The starting design is a 117-residue nanobody that lies across the strands of the UPF0145 protein IG193_00150 and reaches the neighbouring helices. All structures and binding effects here are computed estimates awaiting experimental confirmation.

Target: MIVTTTPSVPGYRVKRVIGVVTGMSIRTRGLLGRVAAGLEALVGGASSAYLSELKKAREEALNDLISSARALGANAVVGLDFETSEVLEGFIVVTATGTAVEVEPEQ

Starting binder: QLQLVESGGGLVQAGGSLRLSCTASGSTNIMGWFRQGPGKEREFVAVIKSDDGTTYYVDSVKGRFTISRDNAKNTLYLQMNSLKSEDTAVYYCAAFVGRGRRIEVYWGKGTRVTVSS

Here is the predicted structure of the unmutated complex.
Amino acid sequence: MIVTTTPSVPGYRVKRVIGVVTGMSIRTRGLLGRVAAGLEALVGGASSAYLSELKKAREEALNDLISSARALGANAVVGLDFETSEVLEGFIVVTATGTAVEVEPEQ
Amino acid sequence: QLQLVESGGGLVQAGGSLRLSCTASGSTNIMGWFRQGPGKEREFVAVIKSDDGTTYYVDSVKGRFTISRDNAKNTLYLQMNSLKSEDTAVYYCAAFVGRGRRIEVYWGKGTRVTVSS
């Protein structure tokens, strides 16, 4: 599956716009605290532990989005965007959003 | 307008069990349970992802509570075992729905759980 932040895929045209797709992942204060404590003992940096865990959260949200797009019959997602929201104190949702499309080579 | 309807709360003795239910009127990306004890802020209890069933729990309930979902019925469950007095709270069903570039959060009215010693 082609996934891009751009509104189009060079060399392809949109045959069908399927719809908006969203993927999500969750991180909590408890989880982030345990990860930070573990990494602090090994590498001495709570900030790098949080960053690494947020990167994993983005990967999970992206994989969730791709699965949703594939289930709808898409072969590409355009306009990929990530957002991180703290819905409640200590409860973080990472969102991946895009437009599920069916693309074909330009001819 | 997603609607969430909870049920299953009540009075139960310490060590006992309850099962909460929540029916959603539409599709969700994540559903879960949050609770608010007397004089406390609303806190995370458990969530489940709709697509792959991945679950997350607050540490204080791990091994005692089990979240599950029946996708065919659009119904979320929380099986609460080995209940303790500190589990006394109003339990809220929550749903997280992607709407374009934003997350919409929907809350149920809550169902009261009282654990007596």
């Amino acid at each position: 599956m082609i996934v891009t932040t751009t509104p189009s895929v060079p060399g392809y045209r949109v045959k069908r716009v399927i719809g908006v797709v969203t993927g999500m992942s969750i991180r909590t204060r408890g989880l982030l605290g345990r990860v930070a404590a573990g990494l602090e003992a090994l590498v001495g940096g709570a900030s790098s532990a949080y960053l690494s865990e947020l990167k994993k959260a983005r990967e999970e949200a992206l994989n969730d989005l791709i699965s949703s797009a594939r289930a709808l019959g898409a072969n590409a997602v355009v306009g990929l965007d990530f957002e991180t929201s703290e819905v409640l104190e200590g409860f973080i949702v990472v969102t991946a959003t895009g437009t599920a499309v069916e693309v074909e080579p330009e001819q | 307008q997603l609607q969430l309807v909870e049920s299953g709360g009540g009075l139960v003795q310490a060590g006992g069990s309850l099962r909460l239910s929540c029916t959603a009127s539409g599709s969700t990306n994540i559903m879960g349970w949050f609770r608010q004890g007397p004089g406390k802020e609303r806190e995370f209890v458990a969530v489940i992802k709709s697509d792959d069933g991945t679950t997350y729990y607050v540490d204080s309930v791990k091994g005692r509570f089990t979240i599950s979902r029946d996708n065919a019925k659009n119904t979320l469950y929380l099986q609460m075992n080995s209940l303790k007095s500190e589990d006394t709270a109003v339990y809220y069903c929550a749903a997280f729905v992607g709407r374009g570039r934003r997350i919409e959060v929907y809350w149920g009215k809550g169902t009261r759980v009282t654990v007596s010693s």

Numbering is sequential along each chain, with no antibody scheme. Binder Ile30, Phe34, Phe44, Val47, Phe96, Ile103 and Trp107 cover a hydrophobic patch that includes target Met24, Ile26, Val87, Leu88 and Phe91. Binder Asp59 and Arg101 form salt bridges with target Arg34 and Asp81, respectively. Every swap is made in the binder.

The first mutant, K49N, replaces a lysine that hydrogen-bonds to the backbone of target Met24. With it in place, the target is predicted to be engaged worse than by the starting design, which remains the incumbent. No reliable pose emerges to explain why.

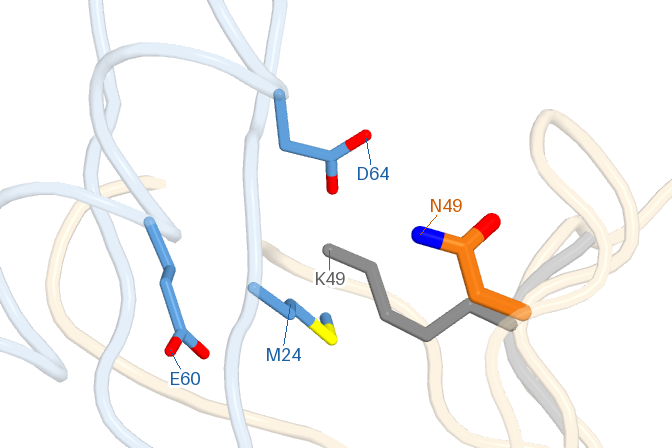
K49N is overlaid on the earlier pose near target Met24, Glu60 and Asp64, with the old side chain gray, the new one orange and target residues blue. In every panel, a dashed line is a polar contact in that particular model; the text goes by what most predictions agree on, which may be fewer bonds.

I103V trims an isoleucine resting on target Met24, Val93 and Thr95. The computed outcome for engagement is essentially no change, and Ile103 stays. Valine keeps Met24 and Thr95, suggesting that the Val93 contact is dispensable here.

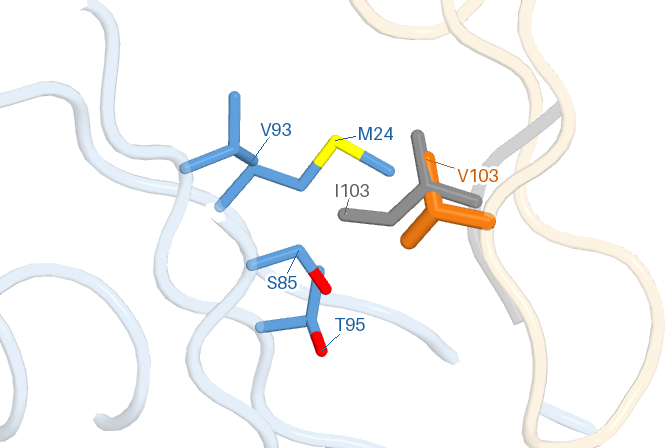
I103V is shown with target Met24, Ser85, Val93 and Thr95.

K49L puts a hydrophobic side chain in place of the lysine bonded to target Met24. The way I read the prediction, it is a loss for binding. Leucine's side chain cannot form that hydrogen bond, but with the pose uncertain, its shape could equally be responsible.

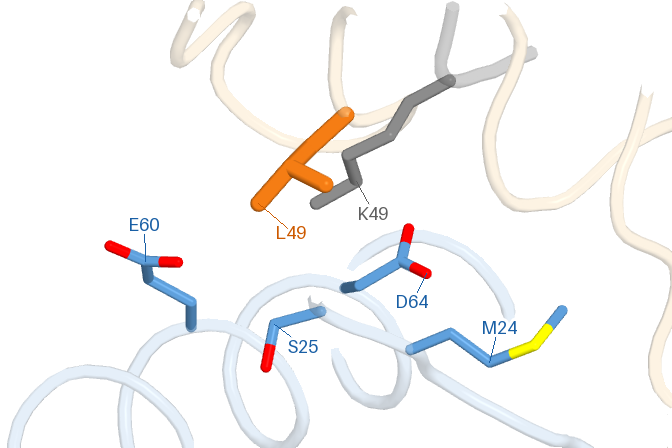
K49L is shown with target Met24, Ser25, Glu60 and Asp64.

F96Y adds a hydroxyl to the ring lying against target Val87 and Phe91. Against the incumbent, it likely loses on predicted binding. The mutant cannot be placed confidently, though a polar group plausibly suits this greasy patch poorly.

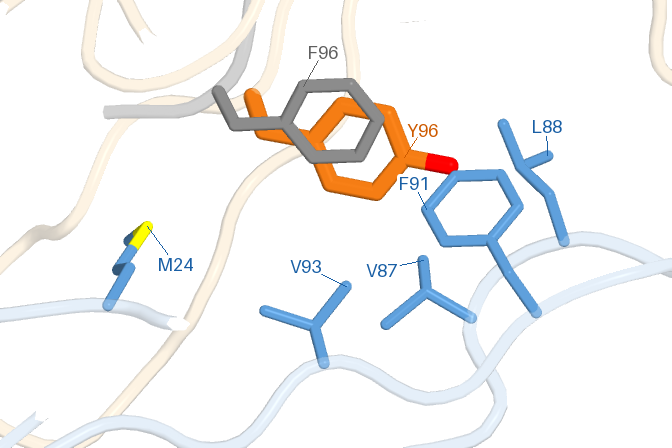
F96Y appears among target Met24, Val87, Leu88, Phe91 and Val93.

The binder is next changed by G98H, at a glycine that grazes target Thr22 and Met24. What follows for modelled binding is impairment. There is no dependable pose; the site may lack room, or the loop may need glycine's flexibility.

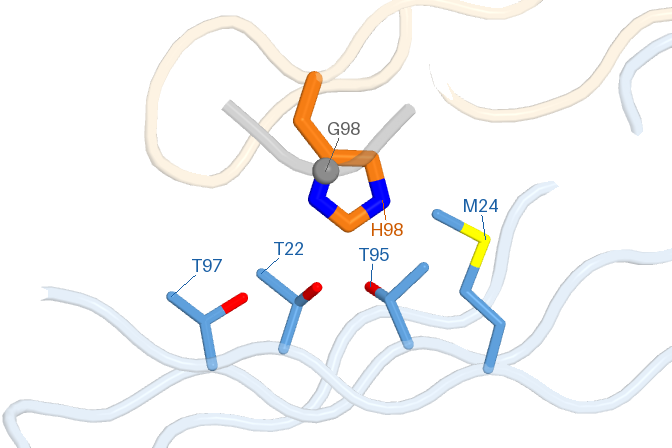
G98H appears beside target Thr22, Met24, Thr95 and Thr97.

V97I and I103S together alter a valine that brushes target Met24 and the isoleucine on target Met24, Val93 and Thr95. The pair leaves predicted binding about unchanged and is not kept. Without a trustworthy pose, tolerance of both swaps cannot be told from effects that cancel.

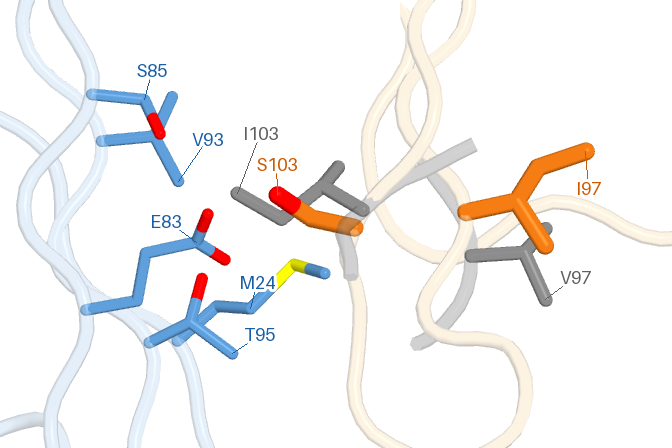
V97I and I103S are shown with target Met24, Glu83, Ser85, Val93 and Thr95.

Y56I removes a tyrosine that leans on target Ile26 and hydrogen-bonds to target Glu60. With it in place, the target is expected to be engaged about as well as by the incumbent, which stays. Isoleucine loses the bond but retains Ile26, and that packing may suffice here.

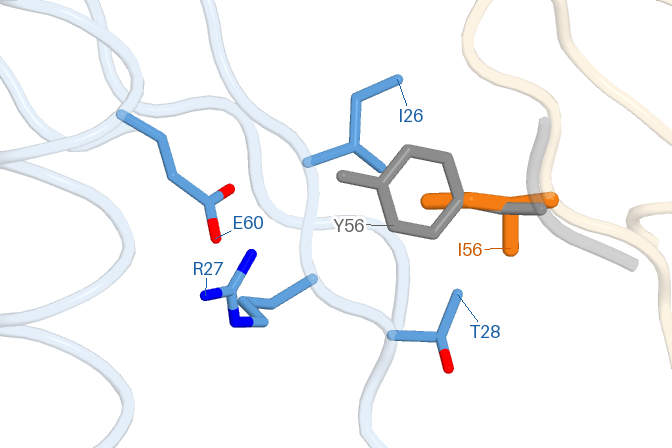
Y56I is shown with target Ile26, Arg27, Thr28 and Glu60.

F96W enlarges the ring on target Val87 and Phe91, while I103L reshapes the side chain on target Met24, Val93 and Thr95. The computed outcome for engagement is a loss. Crowding by tryptophan is conceivable, but the pose is unresolved and neither swap is tested alone.

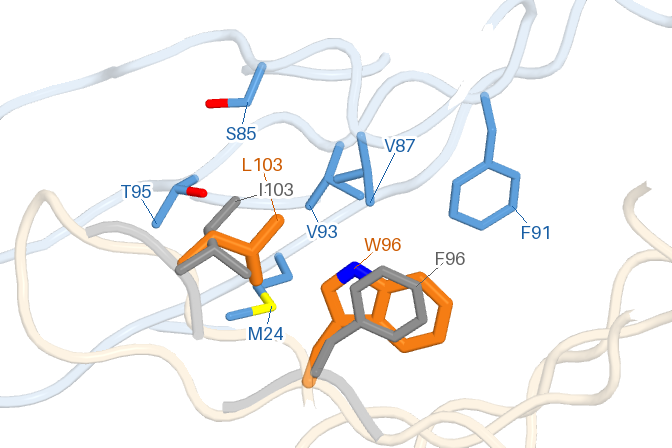
F96W and I103L are overlaid on the earlier pose with target Met24, Ser85, Val87, Phe91, Val93 and Thr95.

D51G and D52S remove two binder carboxylates: Asp51 sits near target Asp64, and Asp52 has no lasting contact. As I see it, the pair is a predicted gain for binding, and this mutant becomes the incumbent. Neither new residue holds the target steadily, and binder Ile103 leaves target Thr95. Relief of charge repulsion is the likely benefit, though the two swaps cannot be separated.

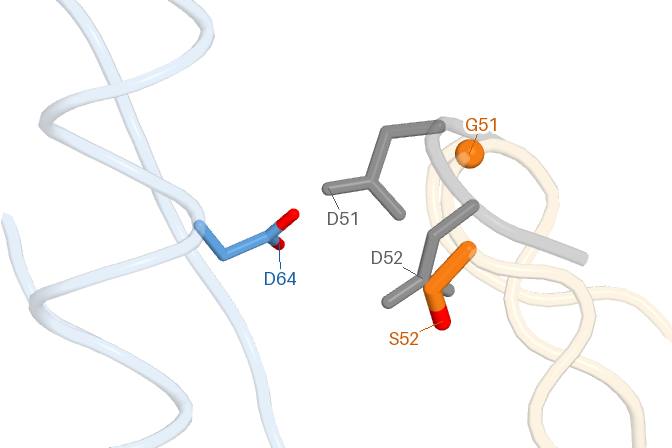
D51G and D52S appear beside target Asp64.

I30M changes an isoleucine on target Met24 and Ile26, and Y56L replaces the tyrosine touching target Ile26 and Glu60. Against the incumbent, the pair likely wins on modelled binding, and both are carried forward. Each new residue contacts Ile26 alone. Binder Asn29 gains a hydrogen bond to the target Thr22 backbone and binder Ile103 regains target Thr95, while binder Gly100 loses its backbone bond to target Thr97. These mixed shifts do not clearly explain the result.

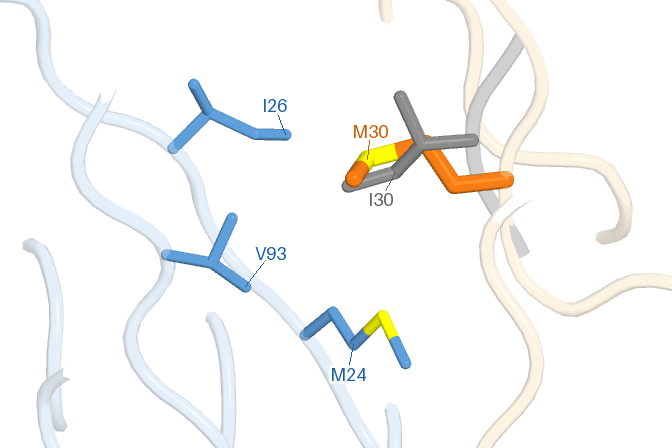
I30M is shown with target Met24, Ile26 and Val93.

The binder is changed by R101K, at the arginine paired with target Asp81. What follows for computed binding is no net effect, so Arg101 stays. Lysine only skims target Asp81 and Glu83, while binder Gly100 bonds to target Thr97 again. The salt bridge may be worth little, or the recovered bond may offset it.

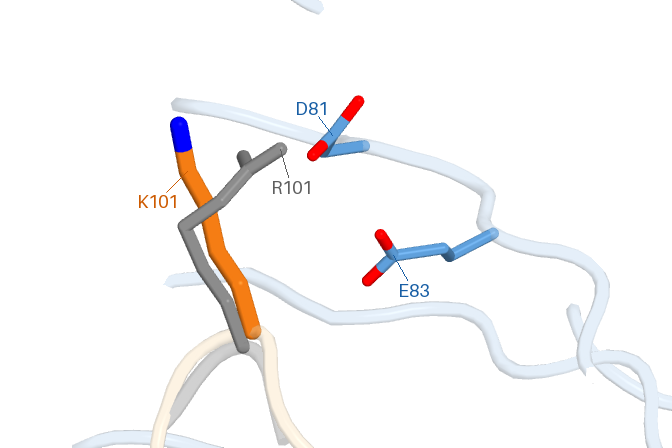
R101K appears beside target Asp81 and Glu83.

V47Y puts a large aromatic ring where valine meets target Ile26. It greatly weakens predicted binding. Tyrosine still reaches Ile26, but binder Leu56 no longer does, which suggests that the ring crowds its neighbours.

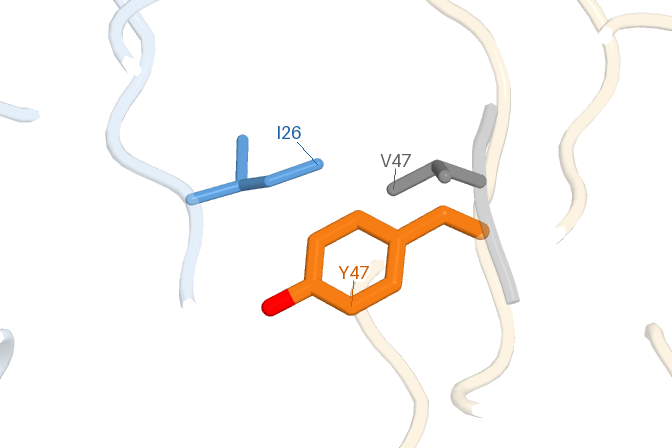
V47Y is shown with target Ile26.

L56Y returns tyrosine to the spot where leucine touches target Ile26. With it in place, the target is predicted to be engaged better than by the incumbent, and the swap is kept. Tyrosine holds Ile26 and restores the hydrogen bond to target Glu60; binder Gly100 regains target Thr97, while binder Asn29 loses its bond to target Thr22. Since isoleucine tied with tyrosine earlier, shape may matter alongside the Glu60 bond. This incumbent differs from the D51G/D52S mutant only by I30M, so methionine earns credit too.

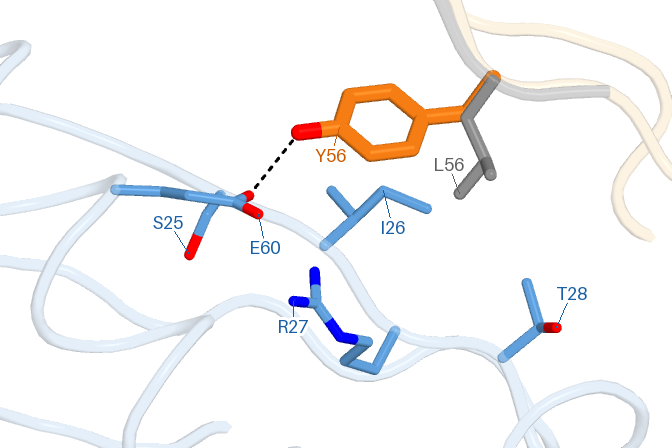
L56Y appears among target Ser25, Ile26, Arg27, Thr28 and Glu60.

N29G strips a side chain from against target Met24, and G98Y adds a ring where glycine lightly touches target Thr22 and Met24. The computed outcome for engagement is a large loss. No convincing pose results, so lost packing, added bulk or both could be at fault.

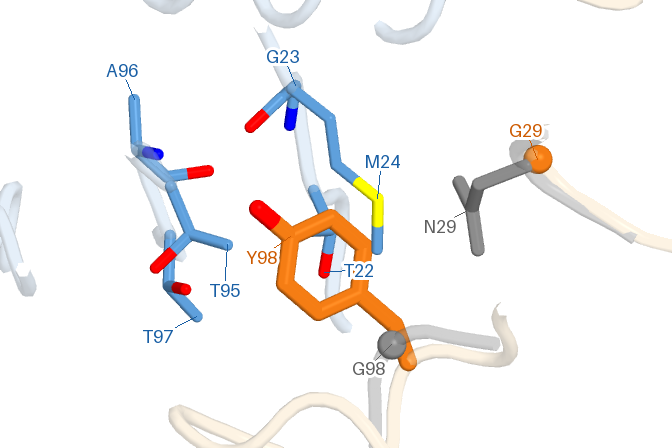
N29G and G98Y are overlaid on the earlier pose with target Thr22, Gly23, Met24, Thr95, Ala96 and Thr97.

K49V exchanges the lysine bonded to the target Met24 backbone for a short, branched side chain. By my reading, it is a large predicted gain for binding, and the mutant takes over as incumbent. Valine packs against target Met24 and Asp64, and binder Asn29, Met30 and Phe44 gain packing on target Thr22, Met24 and Ile26, respectively. Binder Glu41 no longer sits near the like-charged target Glu89, though binder Gly100 loses its Thr97 bond. A compact residue probably lets the surfaces settle closer. Leucine and asparagine both lost, albeit in the starting background, so neither hydrophobicity nor charge removal seems sufficient.

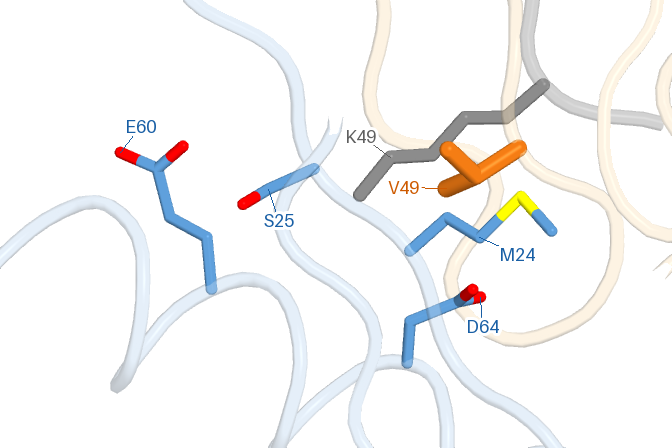
K49V is shown with target Met24, Ser25, Glu60 and Asp64.

G51H alters a glycine whose backbone now bonds to target Asp64, and V97Q alters the valine at the edge of target Met24. Against the incumbent, the pair likely loses on predicted binding. Histidine keeps the bond and adds target Ser67 and Ser68, while glutamine stays peripheral, so the contacts leave the loss unexplained.

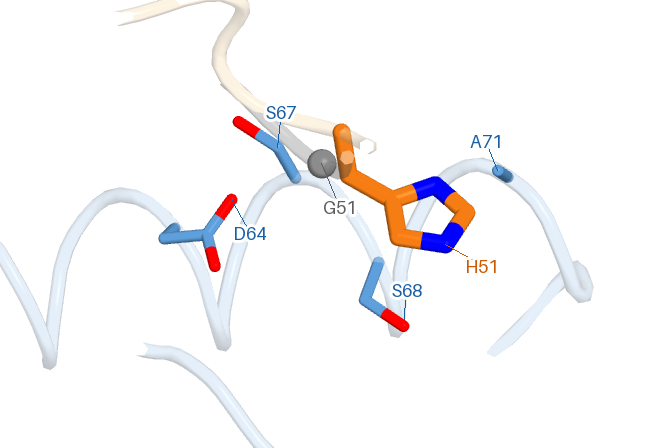
G51H appears beside target Asp64, Ser67, Ser68 and Ala71.

The binder is changed by G98M, where glycine just reaches target Met24. What follows for modelled binding is impairment. Methionine lies against target Met24 and Thr95, but binder Val49 leaves Met24 and binder Gly51 loses its bond to target Asp64. Added bulk seems to buy local contact at the cost of the wider fit.

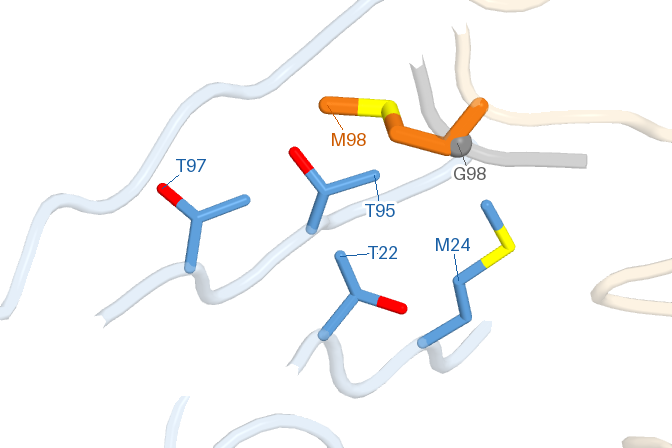
G98M is shown with target Thr22, Met24, Thr95 and Thr97.

V47I adds one carbon to a valine now seated on target Ile26 and Phe91. It weakens predicted binding. Isoleucine keeps only Phe91, and binder Met30, Val49 and Phe96 lose target Phe91, Met24 and Leu88, respectively. Even this small enlargement appears to disturb the surrounding packing.

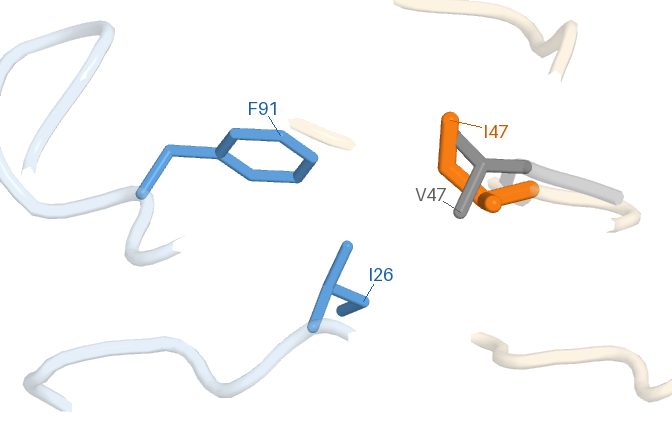
V47I appears with target Ile26 and Phe91.

S50M and V105T change residues in marginal contact with target Asp64 and Val87, respectively. With both in place, the target is expected to be engaged worse than by the incumbent. Threonine settles on Val87 and methionine finds no stable partner. Binder Gly100 regains target Thr97, but binder Asn29, Val49 and Gly51 lose contacts with target Thr22, Met24 and Asp64. Those losses may explain the result, though neither swap can be singled out.

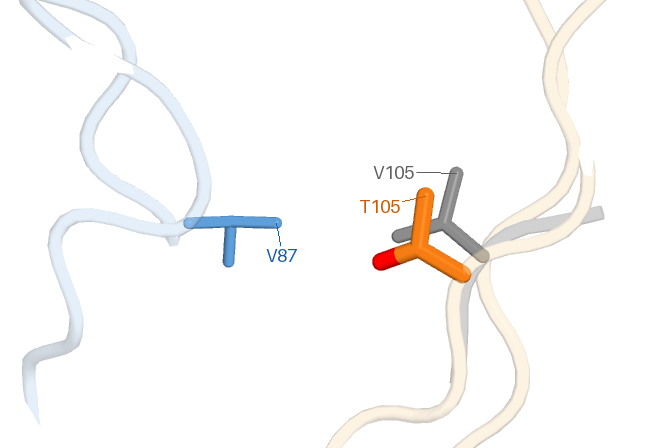
V105T is shown with target Val87.

The best design overall carries I30M, K49V, D51G and D52S. It has a confidently modelled interface and is predicted to bind far better than the start.

Its sequence: QLQLVESGGGLVQAGGSLRLSCTASGSTNMMGWFRQGPGKEREFVAVIVSGSGTTYYVDSVKGRFTISRDNAKNTLYLQMNSLKSEDTAVYYCAAFVGRGRRIEVYWGKGTRVTVSS

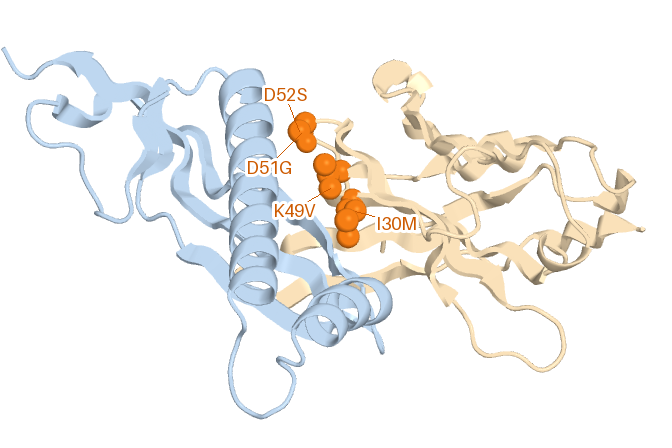
The whole complex shows the target in pale blue and the binder in pale orange, with side chains that differ from the start as orange spheres.

The predictions favor a closely fitted hydrophobic face over target Met24, Ile26, Val87, Leu88, Phe91 and Val93. On the binder, that means a flexible methionine at 30, compact valines at 47 and 49, and phenylalanine at 96, supported by the untested aromatics Phe34, Phe44 and Trp107. Around that core, they favor binder Tyr56 over leucine beside target Ile26 and Glu60, and small, uncharged residues at 51 and 52 whose backbones can bond to target Asp64. Binder Asp59 retains its salt bridge to target Arg34, while binder positions 101 and 103 tolerate conservative swaps.

The predictions disfavor the acidic pair near target Asp64, larger side chains at binder position 47, leucine or asparagine at 49, a hydroxyl on the ring at 96, and bulk in place of Gly98. An added contact tends not to pay when it loosens the fit around target Met24 and Asp64.